# Recognizing an exposed sheet on a DUF4165 domain-containing protein

A site built largely from β-strands poses a double chemical problem. Exposed backbone groups need hydrogen-bond partners in the proper geometry if they are to give up water, while the aliphatic, aromatic and polar side chains around them need a complementary surface. Here a nanobody meets such a site on a DUF4165 domain-containing protein from Enterobacteriaceae. All structures and binding effects described are computed predictions, not measurements.

Target sequence: MTLNLISGLDRYERVTVTRDSDKKVMYSSVSTKTSVADRIVAADGTEYYGKDMVLPALGEGTFTVVNETLDIRQTVVSTSTYHFIVD

Starting nanobody: QVQLQESGGGLVQAGGSLRLSCAASGGTFGLLAMAWFRQAPGKAREFAAGIMTFDGRTDYEDSVKGRFTISRDNAKNTMYLQMNSLKPEDTAVYYCAALDTVDGPLGYEPEDFDYWGKGTQVTVSS

Modelled complex:
């Protein structure tokens, strides 16, 4: 499974995946810094900077992902949380 | 290269308190978890307490729950262990440990951690 992360320029994405049943951390890593090479231009002309993270096999269950966007000074500038199910 | 330096160990009577510190240096974004392990004479190094960077979640070995409190000051890159109601059974070398990637279930085994301090002695007398 691959997480497709949407970021800004000169950012790091720190991802933590937790299994909801027992709160066990299953994955955590920090991306490389986004650069102009990571730019994605949407059909409406909006620009994004993307990173992909490949997750290990998680098994069946419900999972919570916390994604923290960090600036070059290592400060968290935004946080997002979402959930997914592996059947 | 991450380096970890413990301080705050010493001799204390049973029922007393100590506060351990672990300063991290040379660090990058890679410190995703930090933990205290302890090793009593003739025993394996064992997990005592852990803290995750992203949400501050803490985990404790059962024998220290309610007596030990782990915390972290992210601005100082320093982790603390407040140890209250100390018992002779808490006598050990306490090691600071850290890791920068979790790839698979985090079980707080010593082999999960990439970086280690040199340890600080805690001795609890009767």
């Amino acid at each position: 499974m691959t997480l497709n992360l949407i970021s800004g320029l000169d950012r790091y994405e720190r991802v933590t995946v937790t299994r909801d049943s027992d709160k066990k951390v299953m994955y955590s890593s920090v991306s490389t810094k986004t650069s102009v090479a990571d730019r994605i231009v949407a059909a409406d002309g909006t620009e994004y900077y993307g990173k992909d993270m490949v997750l290990p096999a998680l098994g069946e269950g419900t999972f919570t992902v916390v994604n923290e966007t960090l600036d070059i000074r290592q400060t968290v500038v935004s946080t997002s949380t979402y959930h997914f199910i592996v059947d | 290269q991450v380096q970890l330096q413990e301080s705050g160990g010493g001799l204390v009577q049973a029922g007393g308190s100590l506060r351990l510190s672990c300063a991290a240096s040379g660090g990058t974004f890679g410190l995703l978890a930090m933990a205290w392990f302890r090793q009593a004479p003739g025993k394996a190094r064992e997990f005592a307490a852990g803290i995750m960077t992203f949400d501050g979640r803490t985990d404790y070995e059962d024998s220290v729950k309610g007596r030990f409190t782990i915390s972290r000051d992210n601005a100082k890159n320093t982790m603390y262990l407040q140890m209250n109601s100390l018992k002779p059974e808490d006598t050990a070398v306490y090691y600071c440990a850290a890791l920068d990637t979790v790839d698979g279930p985090l079980g707080y085994e010593p082999e999960d951690f990439d970086y280690w301090g040199k340890g600080t002695q805690v001795t609890v007398s009767s």

Numbering runs sequentially along each chain, with no antibody scheme. All mutations are in the nanobody, and each mutant is compared with the parent sequence, meaning the best design up to that point.

## The CDR3 backbone and the flanking loops

In the starting model, CDR3 residues V102, G104 and L106 form backbone hydrogen bonds with target S28, M26 and V25, respectively. CDR1 and CDR2 add side-chain contacts.

The CDR3 mutation D103W is predicted to be tolerated, with binding essentially unchanged. Aspartate only grazes target M26, Y27 and P56, whereas tryptophan rests against target Y27, V54, L55 and P56. An indole seems well suited to this nonpolar patch, and the contacts do not explain the lack of benefit. The parent sequence keeps D103.

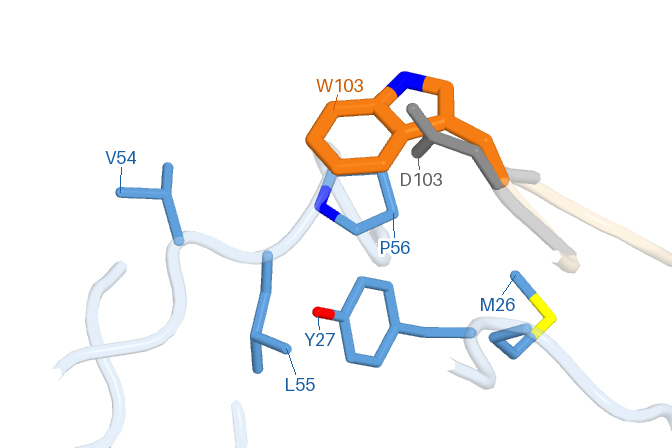
D103W, with the old side chain in gray, the new one in orange, and target M26, Y27, V54, L55 and P56 in blue. Dashes in these pictures mark polar contacts in a single prediction; the text follows the consensus of the predictions, so the two can differ.

With F29Q and D103Y together, predicted binding is reduced. In the parent sequence, F29 of CDR1 lies against target Y12, V30, L70 and Q74. Polar glutamine may suit this mostly hydrophobic surface poorly, but the mutant has no reliable modeled pose, and the two effects cannot be separated.

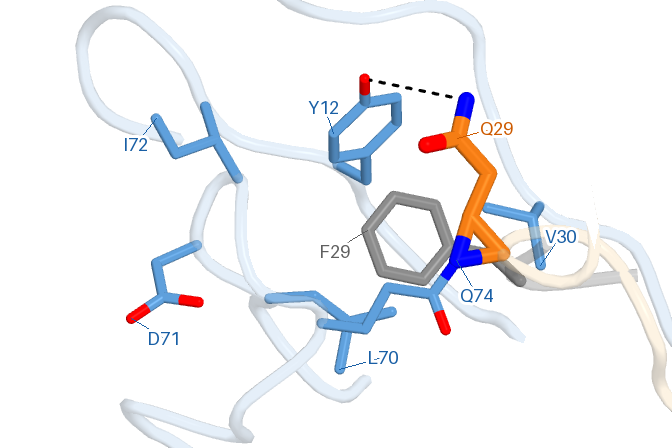
F29Q beside target Y12, V30, L70 and Q74.

The combination of F29Y, V102T and G104R is predicted to be damaging. It adds a hydroxyl to the CDR1 ring, puts another where valine meets target V25, Y27 and S28, and replaces the glycine paired with target M26. Buried polarity or crowding could be responsible, although the new contacts are uncertain.

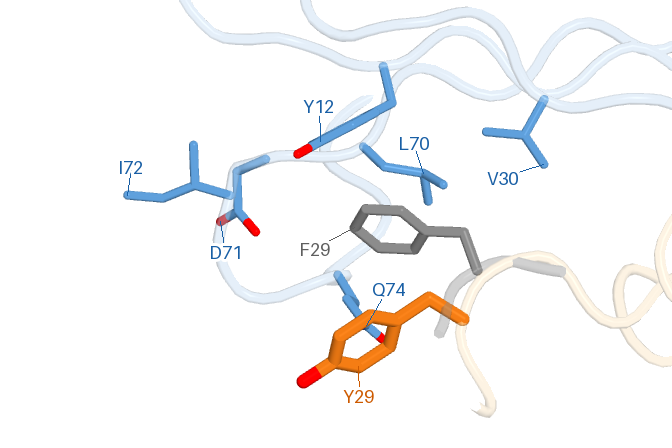
F29Y, laid onto the parent's pose, near target Y12, V30, L70 and Q74.

Predicted binding is also reduced for T28S with G104F. Nanobody T28 only brushes target Q74, while G104 belongs to the paired backbone. This mutant cannot be placed with confidence. Both mutants that enlarge G104 fare worse, suggesting a need for glycine's small size or flexibility, though neither isolates that position.

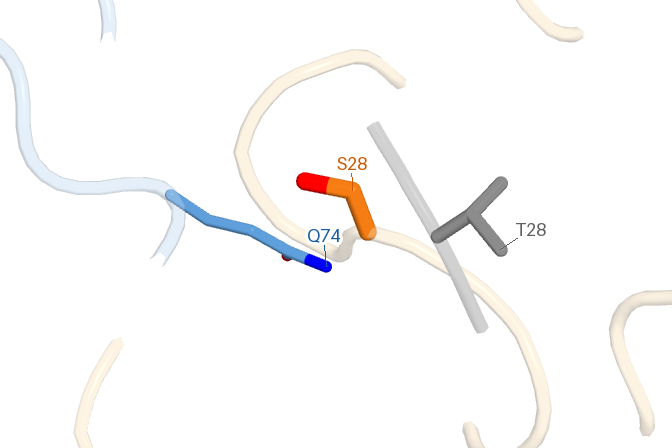
T28S, superimposed on the parent's pose, beside target Q74.

In CDR2, F54M with R57S is predicted to be damaging. F54 ordinarily covers target T16 and V66, and R57 donates a hydrogen bond to the backbone of target K23. No dependable pose emerges, but methionine lacks the ring's flat face and serine is probably too short to reach that backbone.

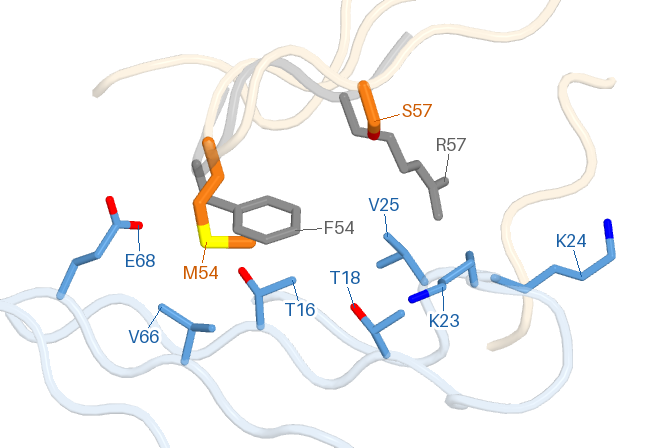
F54M and R57S with target T16, K23, V25 and V66.

## CDR1 and its neighbors across the sheet

For F29I with G30Y, predicted binding is improved. Isoleucine gives up most of the phenylalanine's contacts and merely skims target Q74. The tyrosine, replacing a glycine with no steady contact, settles against target R14 and L70, and nanobody L106 gains packing with target V25. An aromatic ring can lie favorably along arginine, which may outweigh the loss at position 29. Both mutations enter the parent sequence.

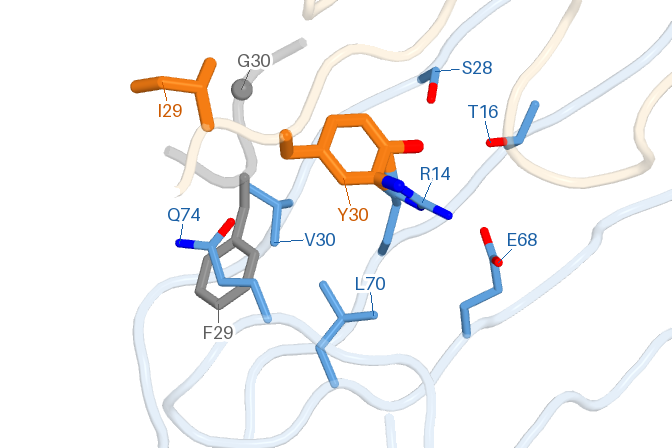
G30Y and F29I among target R14, S28, V30, L70 and Q74.

Introducing Y30S and L32N reduces predicted binding. The ring over target R14 and L70 is removed, and the leucine against target S28 becomes a polar amide. Loss of nonpolar surface is a plausible cause, though the mutant's placement is unresolved.

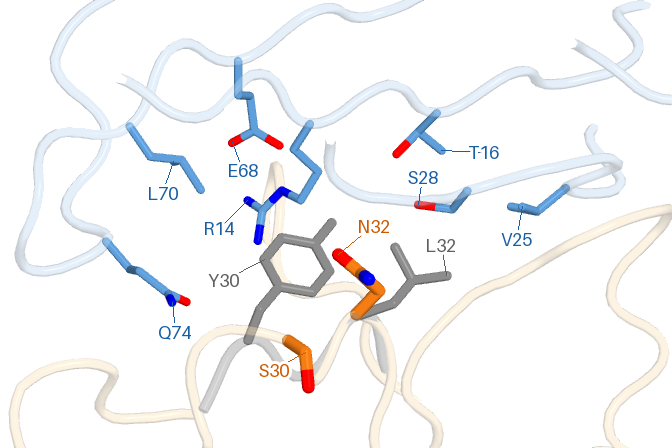
Y30S and L32N, laid onto the parent's pose, near target R14, S28 and L70.

T28R with R57Q is predicted to be severely damaging. Nanobody T28 sits lightly against target R73 and Q74, so arginine there may meet charge repulsion. Glutamine, meanwhile, may fail to maintain the bond from R57 to the backbone of target K23. There is no trustworthy pose to confirm either idea.

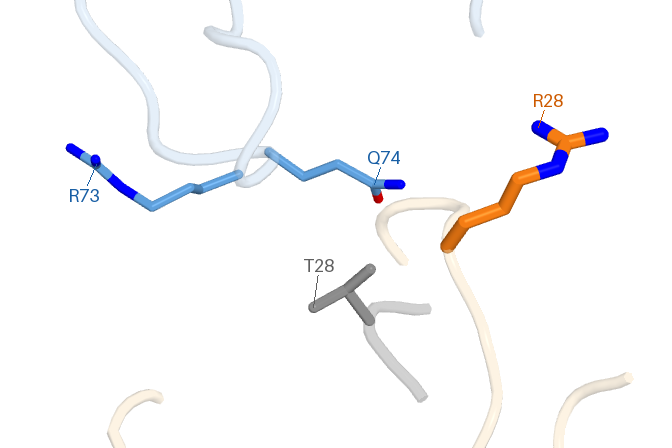
T28R next to target R73 and Q74.

The single CDR2 mutation T53W reduces predicted binding. Threonine has no persistent target contact and the mutant's pose is uncertain, so contacts offer no explanation. The bulky indole might disturb the loop that presents M52 and F54.

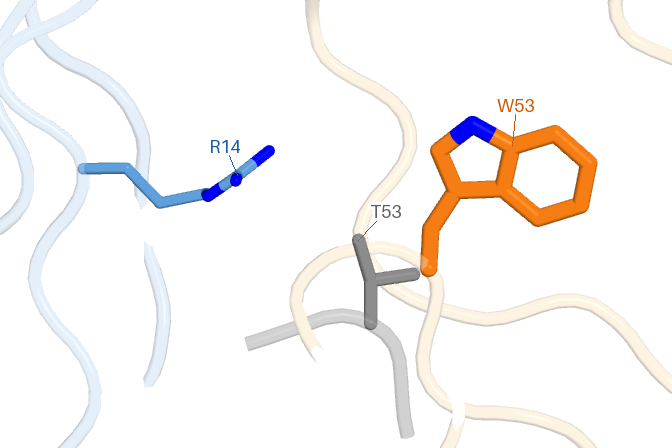
T53W shown with target R14.

When I29S is paired with Y30G, predicted binding is greatly reduced. The light touch on target Q74 comes from I29, and the packing on target R14 and L70 from Y30. Although its geometry is unsettled, this mutant has no large side chain at either position, which suggests that CDR1 needs a substantial nonpolar group here.

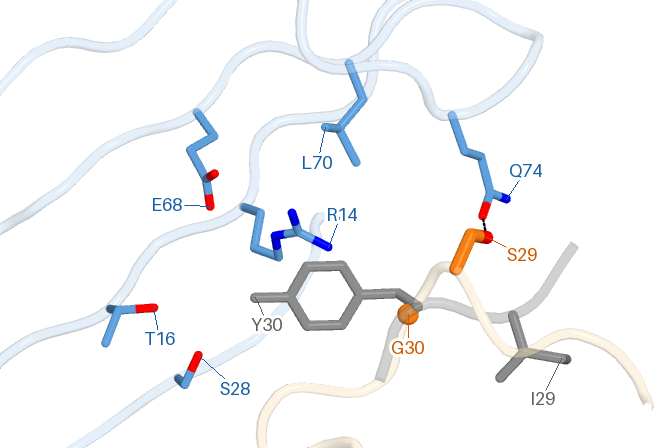
Y30G and I29S near target R14, L70 and Q74.

The mutant carrying F54M, P105D and L106A also shows a large reduction in predicted binding. In the parent sequence, F54 meets target T16, V25 and V66, P105 lies against target K24 and M26, and L106 both touches and hydrogen-bonds to target V25. No reliable pose is available, but losing hydrophobic surface along with proline's rigidity could account for the decline.

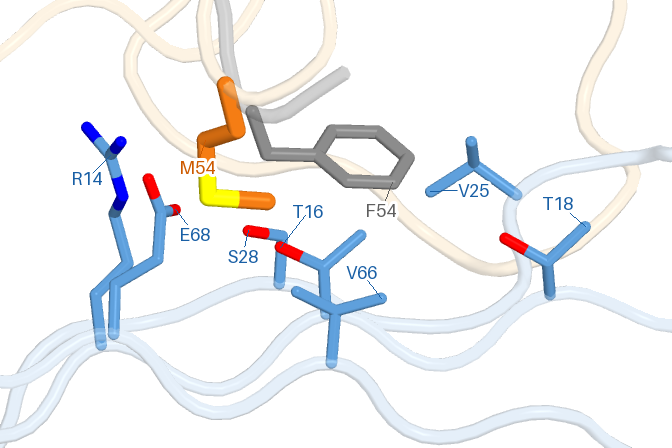
F54M, overlaid on the parent's pose, with target T16, V25 and V66.

## Side chains along target residues 25 to 30

Together, D100S, V102I and L106F are predicted to be advantageous. Serine drops the aspartate's faint contact with target S28. I102 retains the packing on target V25, Y27 and S28 and the backbone bond to the last of these. F106 keeps its backbone bond to target V25 without leucine's packing.

Elsewhere, I29 gains target Y12 and L70, Y30 trades target R14 for target V30, and F54 loses target V25. A fuller fit from isoleucine or removal of a charge near the interface may help, but no single mutation can be credited. All three are carried forward.

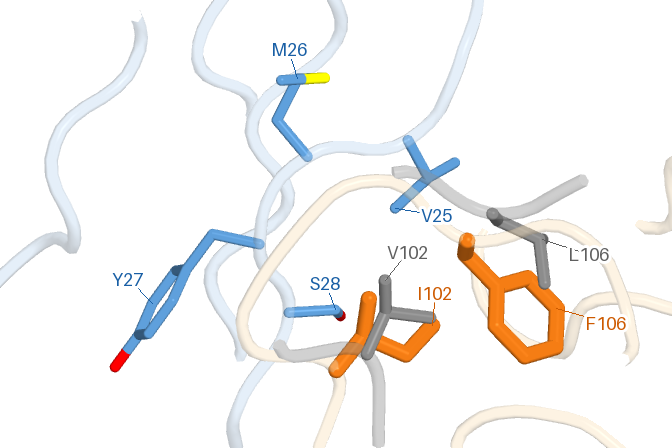
V102I and L106F along target V25, M26, Y27 and S28.

Predicted binding is improved by L32P with D103A. Leucine at this stage touches target R14, S28 and S29, of which proline keeps only S28. Alanine grazes target M26, Y27 and P56 much as aspartate does.

The gains appear at nanobody Y30, which now packs against target R14 and S29 and hydrogen-bonds to target S28. In exchange, T28 loses a hydrogen bond to target Q74, and I29 leaves target L70. Proline may hold CDR1 in a shape that seats the tyrosine better, although removing the aspartate's charge could also contribute. The parent sequence takes both mutations.

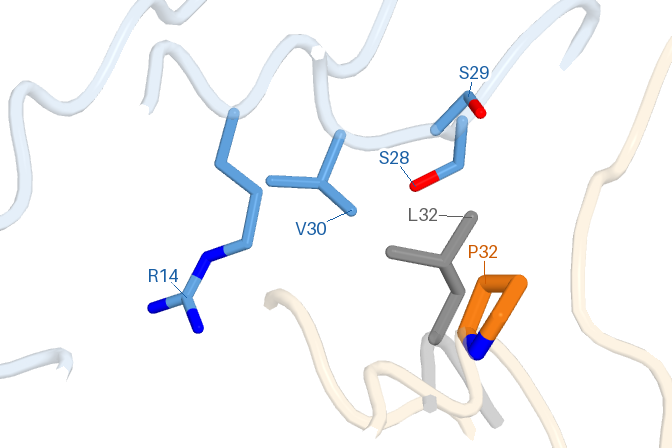
L32P beside target R14, S28, S29 and V30.

F106P is predicted to be damaging. The backbone hydrogen bond to target V25 disappears, probably because proline has no amide hydrogen to donate, whereas leucine and phenylalanine both support it. M52 also loses its contact with target V25. A new bond from R57 to the backbone of target D22 and closer packing of A103 on target P56 evidently do not compensate.

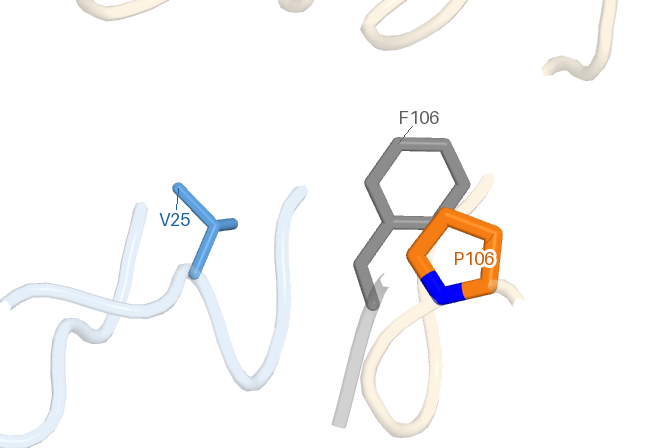
F106P opposite target V25.

With A103Y, predicted binding is improved, and the mutant becomes the parent sequence. Where alanine scarcely reaches the surface, tyrosine lies against target Y27, L55 and P56 and hydrogen-bonds to the backbone of target L55. I29 also gains contact with target V30.

Tryptophan covers the same patch without benefit, so the hydrogen bond may be what distinguishes tyrosine, though the backgrounds differ. The result also suggests that the earlier F29Q and D103Y mutant suffers from its glutamine or its different context.

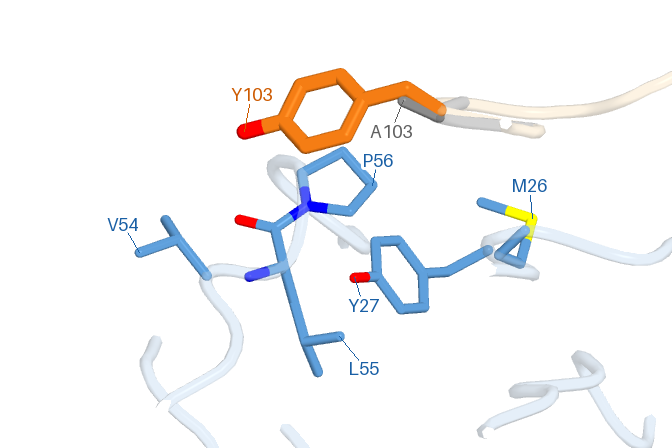
A103Y with target M26, Y27, V54, L55 and P56.

At the adjacent position, I102Y reduces predicted binding. Tyrosine keeps isoleucine's contacts with target V25, Y27 and S28, including the backbone bond, but the surrounding interface shifts. F54 gains target S28, T101 gains target Y27, and the S100 backbone bonds to target S29. Meanwhile M52, F54 and R57 lose their respective contacts with target V25, T16 and K23. The larger ring may push CDR2 out of place.

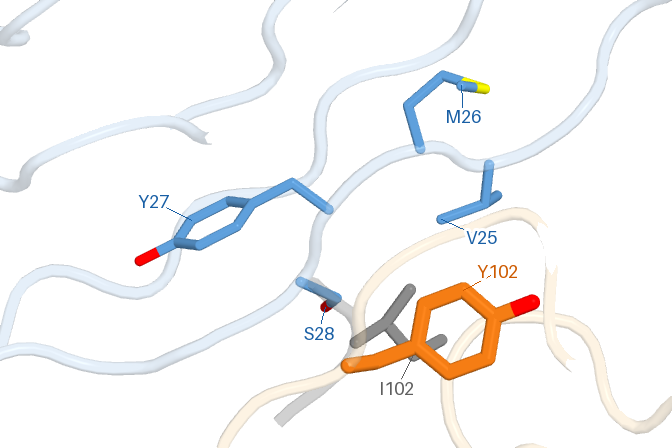
I102Y against target V25, M26, Y27 and S28.

The isomeric change I102L is likewise predicted to be damaging. Leucine preserves the backbone bond to target S28 but packs only against target V25. Although T101 picks up target Y27, Y103 loses both its packing and its hydrogen bond with target L55, and P105 leaves target K24. The β-branched shape shared by valine and isoleucine seems to fit this spot better.

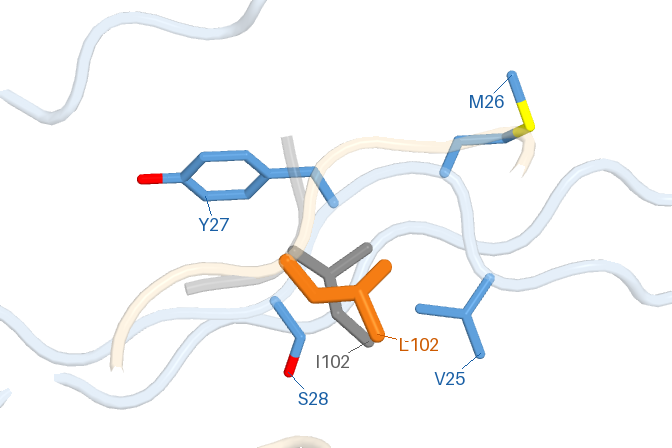
I102L against target V25, M26, Y27 and S28.

For Y30F with R57F, predicted binding is reduced. F30 covers the same target residues as tyrosine (R14, S28, S29 and V30) but lacks the hydrogen bond to target S28. F57 forfeits the bond to the backbone of target K23 and finds no steady contact. Since the packing at position 30 survives, the lost polar interactions are the likely cause, in unknown proportions.

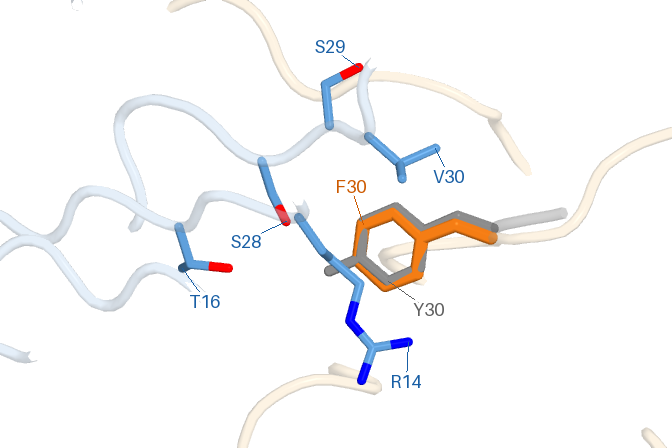
Y30F among target R14, S28, S29 and V30.

## The assembled interface

The best design is the parent sequence established by A103Y. It carries F29I, G30Y, L32P, D100S, V102I, D103Y and L106F relative to the start, and its predicted binding is greatly improved, with a confidently modeled interface.

Final nanobody: QVQLQESGGGLVQAGGSLRLSCAASGGTIYLPAMAWFRQAPGKAREFAAGIMTFDGRTDYEDSVKGRFTISRDNAKNTMYLQMNSLKPEDTAVYYCAALSTIYGPFGYEPEDFDYWGKGTQVTVSS

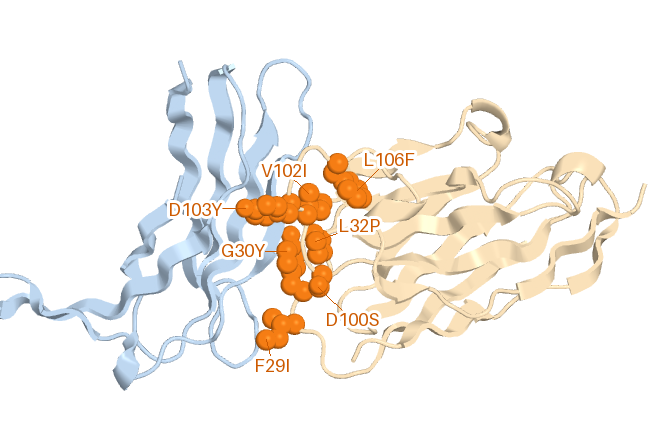
The final complex, with the target in pale blue, the nanobody in pale orange, and side chains that differ from the start as orange spheres.

The predictions favor a CDR3 that pairs its backbone with target S28, M26 and V25 through positions 102, 104 and 106. That segment fares best with a β-branched hydrophobic residue at 102, probably glycine at 104, and an available backbone NH at 106. P105 rests on target K24 and M26, and T101 hydrogen-bonds to target S29.

Tyrosines are favored at nanobody positions 30 and 103, where each combines ring packing with a hydrogen bond, to target S28 and the backbone of target L55, respectively. Nonpolar I29 and P32 flank Y30. CDR2 retains M52 and F54 for packing and R57 for its reach to the target backbone, although the evidence for F54 and R57 comes only from combined mutations and M52 is untested.

The predictions argue against proline at 106, leucine or tyrosine at 102, and tryptophan at 53. With less certainty about individual positions, they also disfavor bulky residues at 104, arginine at 28, and small or polar replacements for the packing residues of CDR1.